Target, a copper chaperone from Pseudomonas (possibly a single domain of it): MHVIKVIGMSCAHCVSAIEAAVLKVDNRARVEVDLQAGEVRIDSAEVAAPFRAAIEQAGYTVGD

Starting antibody Fv: VH: QVQLVQSGAEVKKPGSSVKVSCKASGGTFRLYAMHWVRQAPGQGLEWMGIILLISGKTYYNQRFKGRVTITADESTSTAYMELSSLRSEDTAVYYCARDAIPYSPNNYPLVWGQGTLVTVSS VL: DIVMTQTPLSLSVTPGQPASISCRSSQSLVNNQGYNLLHWYLQKPGQSPQLLIYEASKRASGVPDRFSGSGSGTDFTLKISRVEAEDVGVYYCMQTLQDPETFGQGTKLEIK

Computed backbone of the complex, before any changes:
Amino acid sequence: MHVIKVIGMSCAHCVSAIEAAVLKVDNRARVEVDLQAGEVRIDSAEVAAPFRAAIEQAGYTVGD
Amino acid sequence: QVQLVQSGAEVKKPGSSVKVSCKASGGTFRLYAMHWVRQAPGQGLEWMGIILLISGKTYYNQRFKGRVTITADESTSTAYMELSSLRSEDTAVYYCARDAIPYSPNNYPLVWGQGTLVTVSS
Amino acid sequence: DIVMTQTPLSLSVTPGQPASISCRSSQSLVNNQGYNLLHWYLQKPGQSPQLLIYEASKRASGVPDRFSGSGSGTDFTLKISRVEAEDVGVYYCMQTLQDPETFGQGTKLEIK
């Protein structure tokens, strides 16, 4: 389980874009986006680094 | 080329529920998000909520929280909006609308259904 | 919620004359990629809304070039260089930056 802080998520369209980016890294991942907390939770066997990179490439700032 | 066809007009009593359907003709149904928007007679447009069709996740306008349920059936390419505990103020035309771009944070409703009139009267 | 305020709420225009509609948002509509998530729709009498302008200034497919959009941040304008009879209806601005997505109150355009 990875919990990634993401800045700039304000709408459902952001959720759709982030879900697509995560599934491109691991198509078996389960993704939860919490717009209020600014968090993306990823259940995957992959390490966090490629997910963080994919979210940044989708146009979001990844925090600590 | 994509068309959204909504279910027919309905007359409902206060306190009941209504479920409006929105059938998409197009093979890329699950790649998009679907909005629901209503318009009371002589009034402006009001966003009710959205469903992300790939994940089934829904986001609602807080004004309707607890009364609106948005669902979809991928096998029939149909989205649904159910509004419960109807009041006379819920008399409106209800529209479904599909986003322009799959998986984009830079999105907007592009394809609109024809609208479904729901009349709530005692 | 982001409040969208349109002015004027009603317009009566002689055919062939220009028209201008303002939309102001209660906060910036610029996203983290620099796009203005403000869109314009026309609802002709008895019809569903149709997209005219997306991302403040981009014309949707099939929309005549007499329609143009401008502005950024919180102040946006829709212009019609020469109003035609088919332009009658209600114009709405809409933001898609933040849930709940919100519309302006609408601007009714009439001929004469």
């Amino acid at each position: 389980m990875h919990v990634i802080k993401v800045i700039g998520m304000s709408c459902a369209h952001c959720v759709s874009a982030i879900e697509a980016a995560v599934l491109k890294v691991d198509n078996r991942a389960r993704v939860e986006v919490d717009l209020q907390a600014g968090e993306v939770r990823i259940d995957s066997a992959e390490v966090a680094a490629p997910f963080r990179a994919a979210i940044e490439q989708a146009g979001y700032t990844v925090g600590d | 080329q994509v068309q959204l066809v909504q279910s027919g007009a309905e007359v409902k009593k206060p306190g009941s529920s209504v479920k409006v359907s929105c059938k998409a003709s197009g093979g890329t149904f699950r790649l998009y998000a679907m909005h629901w928007v209503r318009q009371a007679p002589g009034q402006g447009l009001e966003w009710m909520g959205i469903i992300l069709l790939i994940s089934g996740k829904t986001y609602y306008n807080q004004r309707f929280k607890g009364r609106v349920t948005i669902t979809a059936d991928e096998s029939t390419s149909t989205a649904y909006m159910e509004l419960s505990s109807l009041r006379s103020e819920d008399t409106a035309v209800y529209y479904c609308a599909r986003d322009a771009i799959p998986y984009s944070p830079n999105n907007y409703p592009l394809v609109w259904g024809q609208g479904t009139l729901v009349t709530v009267s005692s | 919620d982001i409040v969208m305020t349109q002015t004027p709420l009603s317009l009566s225009v002689t055919p062939g004359q220009p028209a201008s509609i303002s939309c102001r948002s209660s906060q910036s509509l610029v996203n983290n990629q620099g796009y203005n998530l403000l869109h314009w729709y026309l609802q002709k009498p008895g019809q569903s809304p149709q997209l005219l302008i997306y991302e403040a200034s981009k014309r949707a497919s099939g929309v005549p070039d007499r329609f143009s959009g401008s502005g950024s941040g919180t102040d946006f304008t829709l212009k019609i260089s020469r109003v035609e009879a088919e332009d009658v209806g209600v114009y709405y601005c809409m933001q898609t930056l933040q849930d709940p997505e919100t519309f302006g109150q609408g601007t009714k355009l009439e001929i004469k």

The site centers on the target helix bearing Ala12, His13, Ser16, Glu19 and Ala20, together with loops around Ser10, Leu35 and Gly59. The heavy chain (HC) covers the helix, while the light chain (LC) meets its first turn and the Ser10 and Gly59 loops. Antibody residues carry an HC or LC prefix and are numbered sequentially along each chain. All structures are computed, and the effect of each swap on binding is likewise calculated rather than measured.

## Mutant 1: HC Ser55

The swap is HC serine 55 to histidine, in CDR-H2, where the serine hydrogen bonds to target Glu19. Predicted binding is essentially unchanged, and the starting design remains the baseline. Histidine keeps the bond and also rests against Glu19, but HC Leu52 loses contact with target Ser16, so gain and loss may cancel.

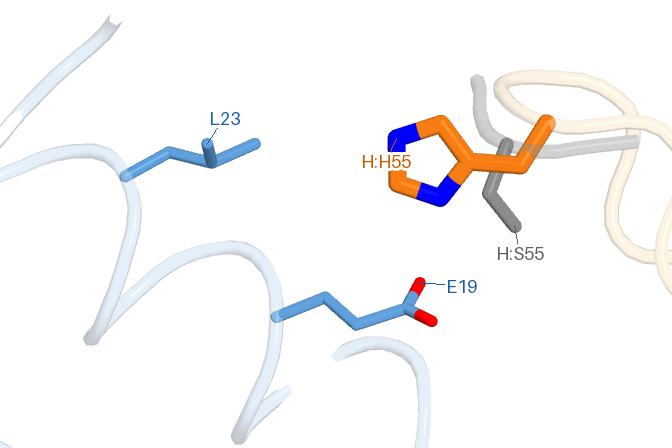
HC serine 55 to histidine beside target Glu19 and Leu23, with the old side chain gray, the new one orange and target residues blue. Only one of the repeated predictions is pictured each time, with dashes for its possible hydrogen bonds; the description keeps to bonds found in a majority of the models.

## Mutant 2: HC Tyr59

HC tyrosine 59 to phenylalanine removes the hydroxyl from a CDR-H2 ring lying against target Ala12, Val15 and Leu35. Computed binding holds steady, and the swap is not kept. Phenylalanine covers the same nonpolar patch, suggesting that the hydroxyl adds little.

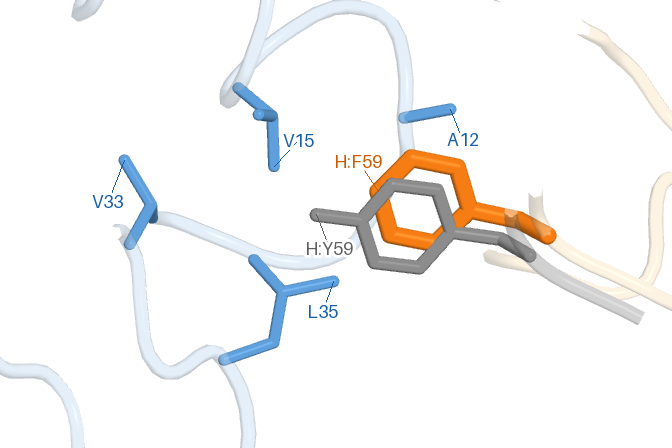
HC tyrosine 59 to phenylalanine, with target Ala12, Val15, Val33 and Leu35.

## Mutant 3: HC Ala33

HC alanine 33 to aspartate alters a CDR-H1 position with no persistent target contact. Predicted affinity is higher, and this mutant becomes the baseline. The aspartate hydrogen bonds to target His13 and Ser16. HC Ile54 also settles against target Ser16, Glu19 and Ala20, while HC Pro105 leaves target Ala17. The carboxylate probably helps by giving the helix's polar side chains a partner that a methyl group cannot provide.

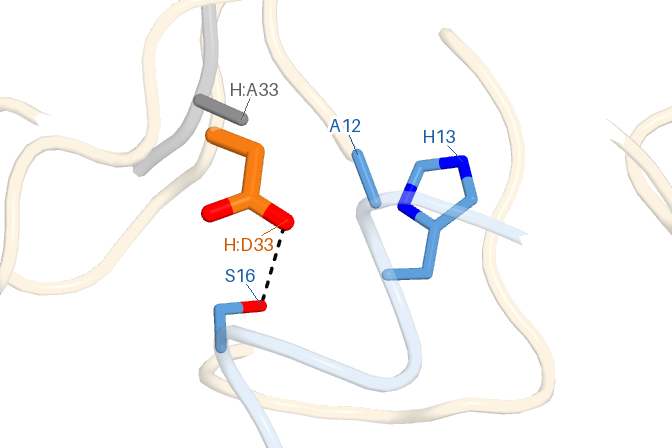
HC alanine 33 to aspartate, with target Ala12, His13 and Ser16.

## Mutant 4: LC Asn32

In CDR-L1, LC asparagine 32 to tyrosine replaces a residue that, in the current baseline, hydrogen bonds to the backbone of target Ile7. The swap is expected neither to help nor to hurt, so asparagine stays. Tyrosine trades the bond for packing against target Ile7 and Gly8, apparently an even exchange.

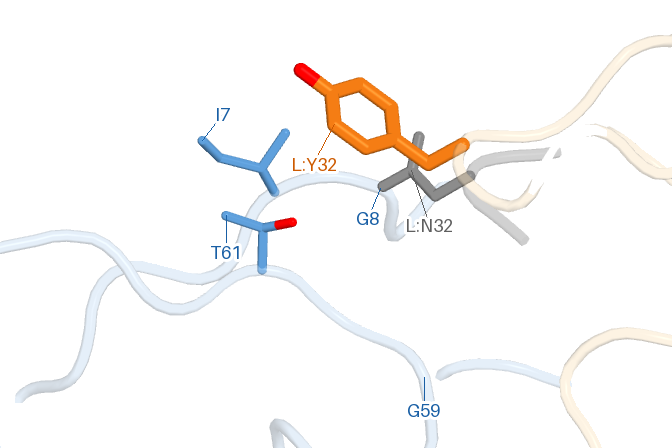
LC asparagine 32 to tyrosine, with target Ile7, Gly8, Gly59 and Thr61.

## Mutant 5: HC Met34

HC methionine 34 to phenylalanine changes a CDR-H1 residue without steady target contact. Computed binding goes up, and the swap is carried forward. Phenylalanine does not engage the target either, although HC Tyr103 gains contact with target Ser16. This position usually faces the antibody core, so a rigid ring may act indirectly by adjusting the binding loops.

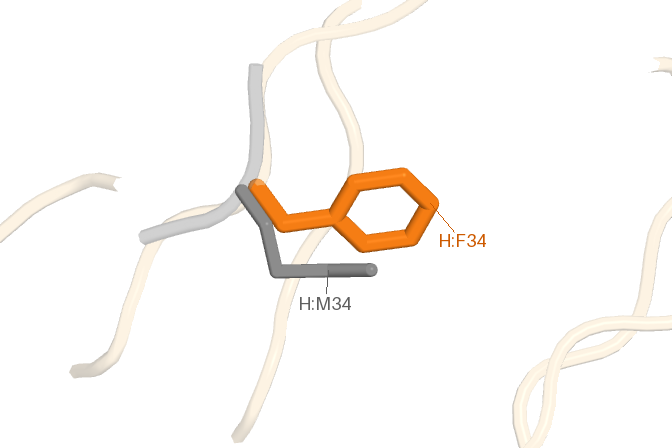
HC methionine 34 to phenylalanine, with no target residue near enough to draw.

## Mutant 6: HC His35 and Leu110

This mutant combines HC histidine 35 to glutamine in CDR-H1 with HC leucine 110 to glycine in CDR-H3. The histidine only grazes target His13, and the leucine has no regular target partner. The pair is predicted to stabilize the complex, and both swaps enter the baseline. Glutamine still just brushes His13 and glycine adds no contact, so the interface does not explain the gain, and neither swap can be credited alone.

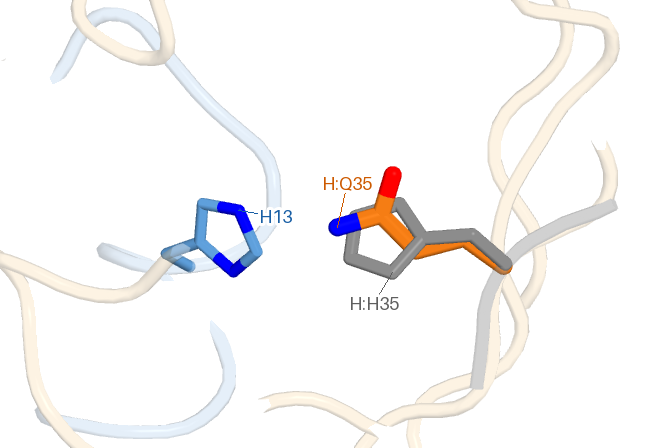
HC histidine 35 to glutamine, with target His13.

## Mutant 7: HC Tyr103

HC tyrosine 103 to phenylalanine modifies a CDR-H3 ring that rests on target Ser16 and Ala20. Predicted affinity is about the same, and the baseline stands. Both contacts persist, which suggests that they depend on the ring rather than its hydroxyl.

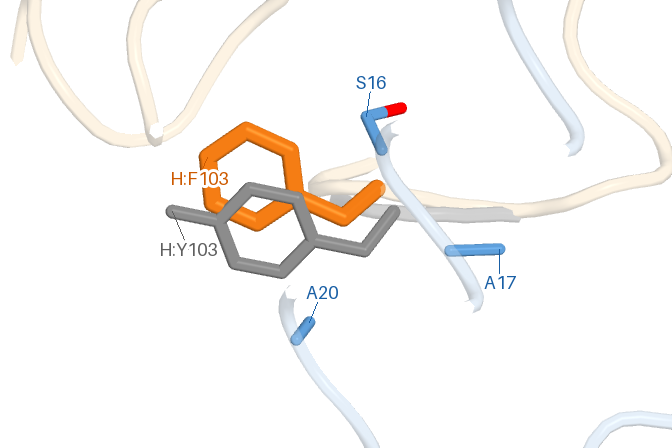
HC tyrosine 103 to phenylalanine, with target Ser16, Ala17 and Ala20.

## Mutant 8: HC Ala100

HC alanine 100 to glycine removes a CDR-H3 methyl group that has no lasting contact with the target. Computed binding shows no clear change, and alanine is retained. Glycine makes no steady contact either, and any added flexibility seems to matter little.

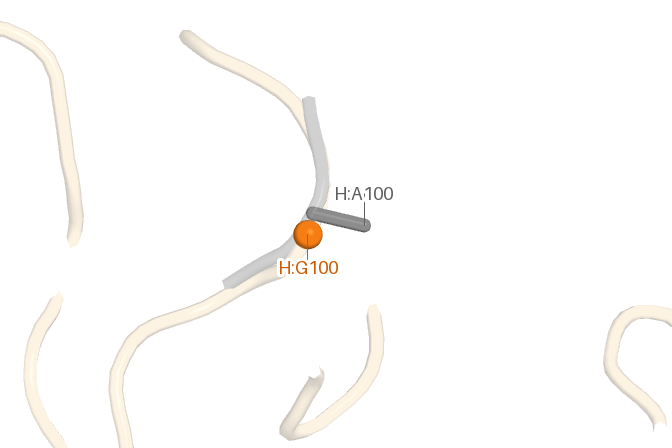
HC alanine 100 to glycine, with no target residue close enough to show.

## Mutant 9: HC Leu31 and Tyr103

HC leucine 31 to aspartate, in CDR-H1, accompanies HC tyrosine 103 to phenylalanine. The leucine has no stable target contact, while the tyrosine lies on target Ser16 and Ala20. Predicted binding is improved, and both swaps are adopted. Phenylalanine preserves the ring's contacts, and aspartate forms none of its own. Because the ring swap alone is neutral on the same baseline, the gain likely comes from HC Asp31, alone or in combination, although the contacts do not show how.

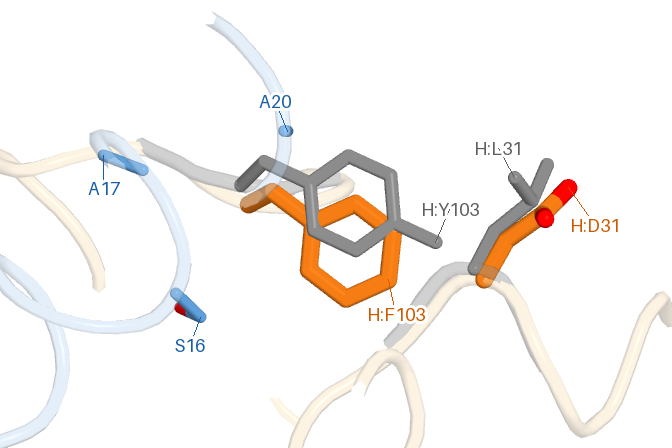
HC tyrosine 103 to phenylalanine and HC leucine 31 to aspartate, with target Ser16, Ala17 and Ala20.

## Mutant 10: LC Asp99 and Glu101

The swaps are LC aspartate 99 to valine and LC glutamate 101 to serine, both in CDR-L3. The aspartate shares a backbone hydrogen bond with target Ser10, touches Cys11 and bonds to the Ala12 backbone, while the glutamate hydrogen bonds to target His13. Predicted affinity is far lower, and neither swap is kept. The mutant cannot be placed reliably on the target, so its contacts are unknown. Removing both carboxylates plausibly loosens a polar anchor at the start of the helix.

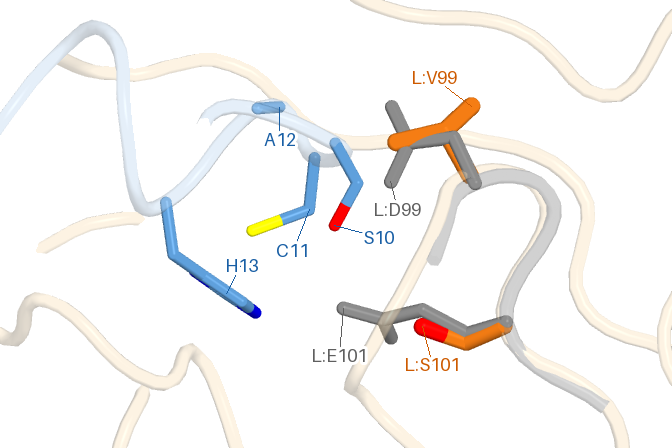
LC aspartate 99 to valine and LC glutamate 101 to serine, overlaid on the baseline pose, with target Ser10, Cys11, Ala12 and His13.

## Mutant 11: HC Ile50 and LC Thr96

HC isoleucine 50 to leucine in CDR-H2 is paired with LC threonine 96 to alanine in CDR-L3. The isoleucine sits against target Ala12, and the threonine skims target Cys11 and His13. Computed binding goes down sharply, leaving the baseline in place. The new residues keep those contacts, but HC Tyr59 loses target Leu35. Altered side-chain shape may disturb neighboring packing, though this hardly accounts for so large a drop, and the swaps' effects cannot be separated.

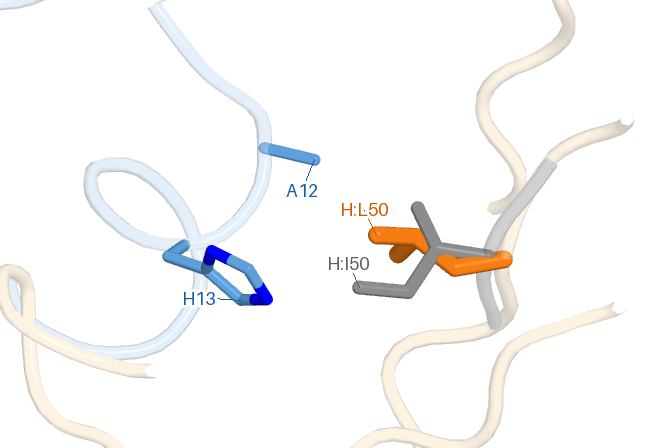
HC isoleucine 50 to leucine, with target Ala12 and His13.

## Mutant 12: HC Leu52 and Ser104

This mutant carries HC leucine 52 to arginine in CDR-H2 and HC serine 104 to glycine in CDR-H3. The leucine covers target Ala12, Val15 and Ser16, whereas the serine only just reaches target His13 and Ala17. The pair is predicted to destabilize the complex severely and is discarded. No dependable binding geometry emerges. A long, charged arginine may fit poorly on this largely nonpolar patch, and glycine may loosen its loop, but neither is tested alone.

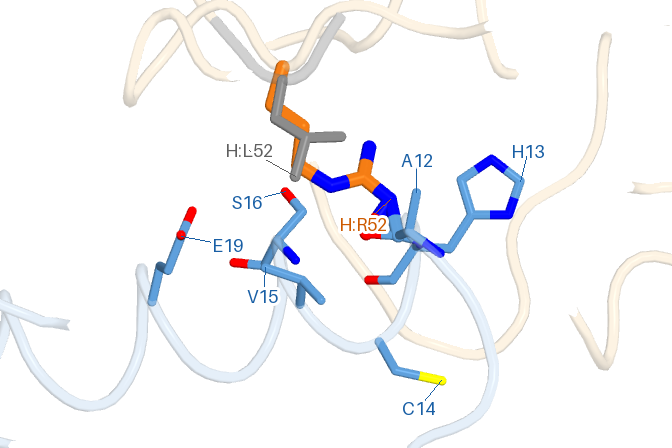
HC leucine 52 to arginine, with target Ala12 through Ser16 and Glu19.

## Mutant 13: HC Phe103

HC phenylalanine 103 to glycine deletes the ring lying on target Ser16 and Ala20. The swap is expected to hurt, so phenylalanine stays. Glycine makes only glancing contact with target Ser16, Ala17 and Ala20, and HC Ile54 loses its packing against target Ser16, Glu19 and Leu23. The ring therefore appears both to cover the helix and to help seat CDR-H2.

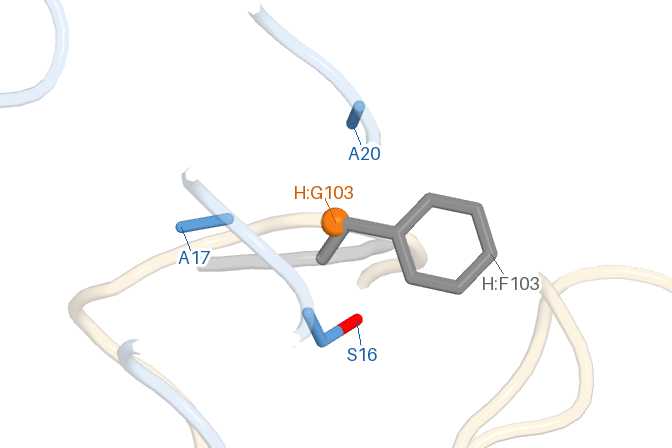
HC phenylalanine 103 to glycine, with target Ser16, Ala17 and Ala20.

## Mutant 14: HC Asn107

HC asparagine 107 to arginine lengthens a CDR-H3 side chain that leans on target His13. Predicted binding is greatly reduced, and the swap is dropped. Arginine still touches His13 and adds a hydrogen bond to target Ser16, while HC Asp33 recovers a bond to target His13 that has lapsed in the baseline. However, HC Phe103 loses contact with target Ser16. The cost of accommodating a bulky positive group probably outweighs the added bonds.

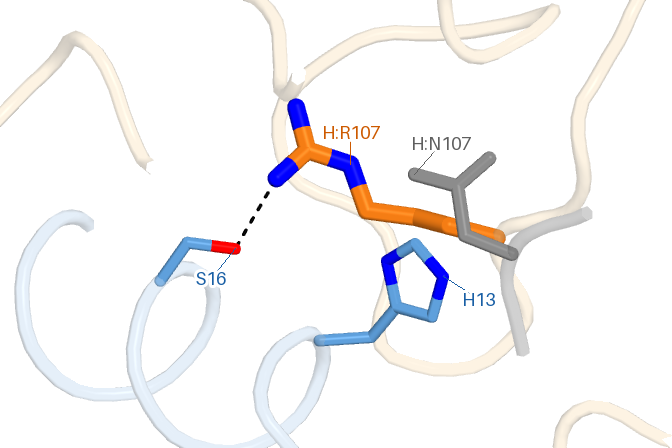
HC asparagine 107 to arginine, with target His13 and Ser16.

## Mutant 15: HC Asp33

HC aspartate 33 to serine replaces the CDR-H1 residue that hydrogen bonds to target Ser16. Computed binding falls steeply, and aspartate is retained. Serine scarcely reaches that partner, and HC Ile54 and HC Phe103 both lose contact with it. Since alanine also gives lower predicted affinity here, the position seems to need aspartate's reach, its charge or both.

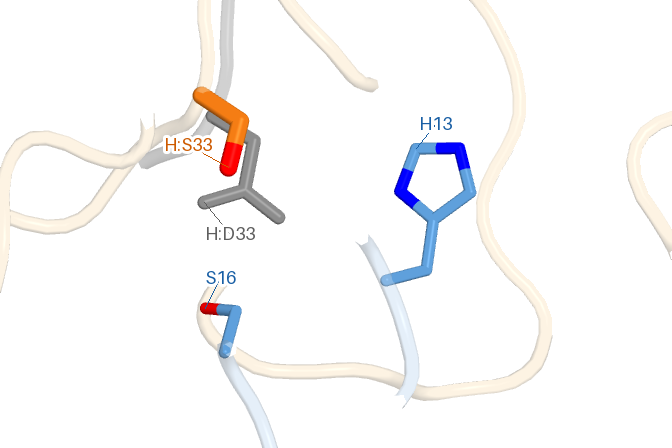
HC aspartate 33 to serine, with target His13 and Ser16.

## Mutant 16: LC Asp99

LC aspartate 99 to valine is now made alone, at the residue that engages target Ser10, Cys11 and the Ala12 backbone. Predicted affinity is lower, and the baseline is kept. Valine preserves the backbone bond to Ser10 and lies against Cys11 and Ala12, but the hydrogen bond to Ala12 disappears. Aspartate likely suits the exposed backbone amides at the start of the helix. The drop is smaller than in mutant 10, implying that LC Glu101 also contributes.

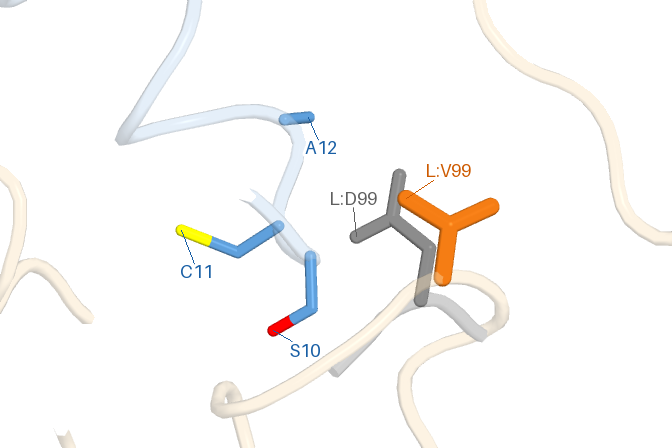
LC aspartate 99 to valine, with target Ser10, Cys11 and Ala12.

## Resulting design and site preferences

The best design overall is mutant 9: VH: QVQLVQSGAEVKKPGSSVKVSCKASGGTFRDYDFQWVRQAPGQGLEWMGIILLISGKTYYNQRFKGRVTITADESTSTAYMELSSLRSEDTAVYYCARDAIPFSPNNYPGVWGQGTLVTVSS VL: DIVMTQTPLSLSVTPGQPASISCRSSQSLVNNQGYNLLHWYLQKPGQSPQLLIYEASKRASGVPDRFSGSGSGTDFTLKISRVEAEDVGVYYCMQTLQDPETFGQGTKLEIK

It differs from the start by HC Asp31, Asp33, Phe34, Gln35, Phe103 and Gly110. Its predicted binding is greatly improved over the starting design, and its interface is modelled with moderate confidence.

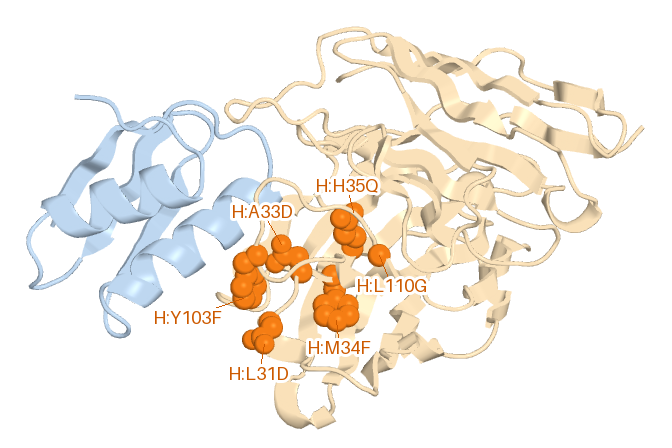
The whole final complex, with the target pale blue, the antibody pale orange and side chains that differ from the start as orange spheres.

The predictions favor acidic partners for the polar groups near the start of the target helix: HC Asp33 for Ser16, HC Asp99 and LC Glu101 for His13, and LC Asp99 for the Ala12 backbone. Around them, they favor closely fitted hydrophobic side chains. HC Ile50, Leu52 and Tyr59 share the target patch of Ala12, Val15 and Leu35, while HC Ile54 and Phe103 cover target Ser16 and Ala20. Either tyrosine or phenylalanine serves at HC 59 and 103. At the edge, HC Ser55 bonds to target Glu19, and HC Lys57, which is not varied, forms salt bridges with target Glu19 and Glu32. Positions without direct contact, such as HC 34, can also raise computed binding.

The predictions disfavor serine or alanine at HC 33, valine at LC 99, loss of the ring at HC 103 and arginine at HC 107. Leucine at HC 50, arginine at HC 52, glycine at HC 104 and alanine at LC 96 are suspect, though tested only in pairs. Overall, the models favor carboxylates around target His13 and Ser16, enclosed by snug aliphatic and aromatic packing, with no bulky positive group added between them.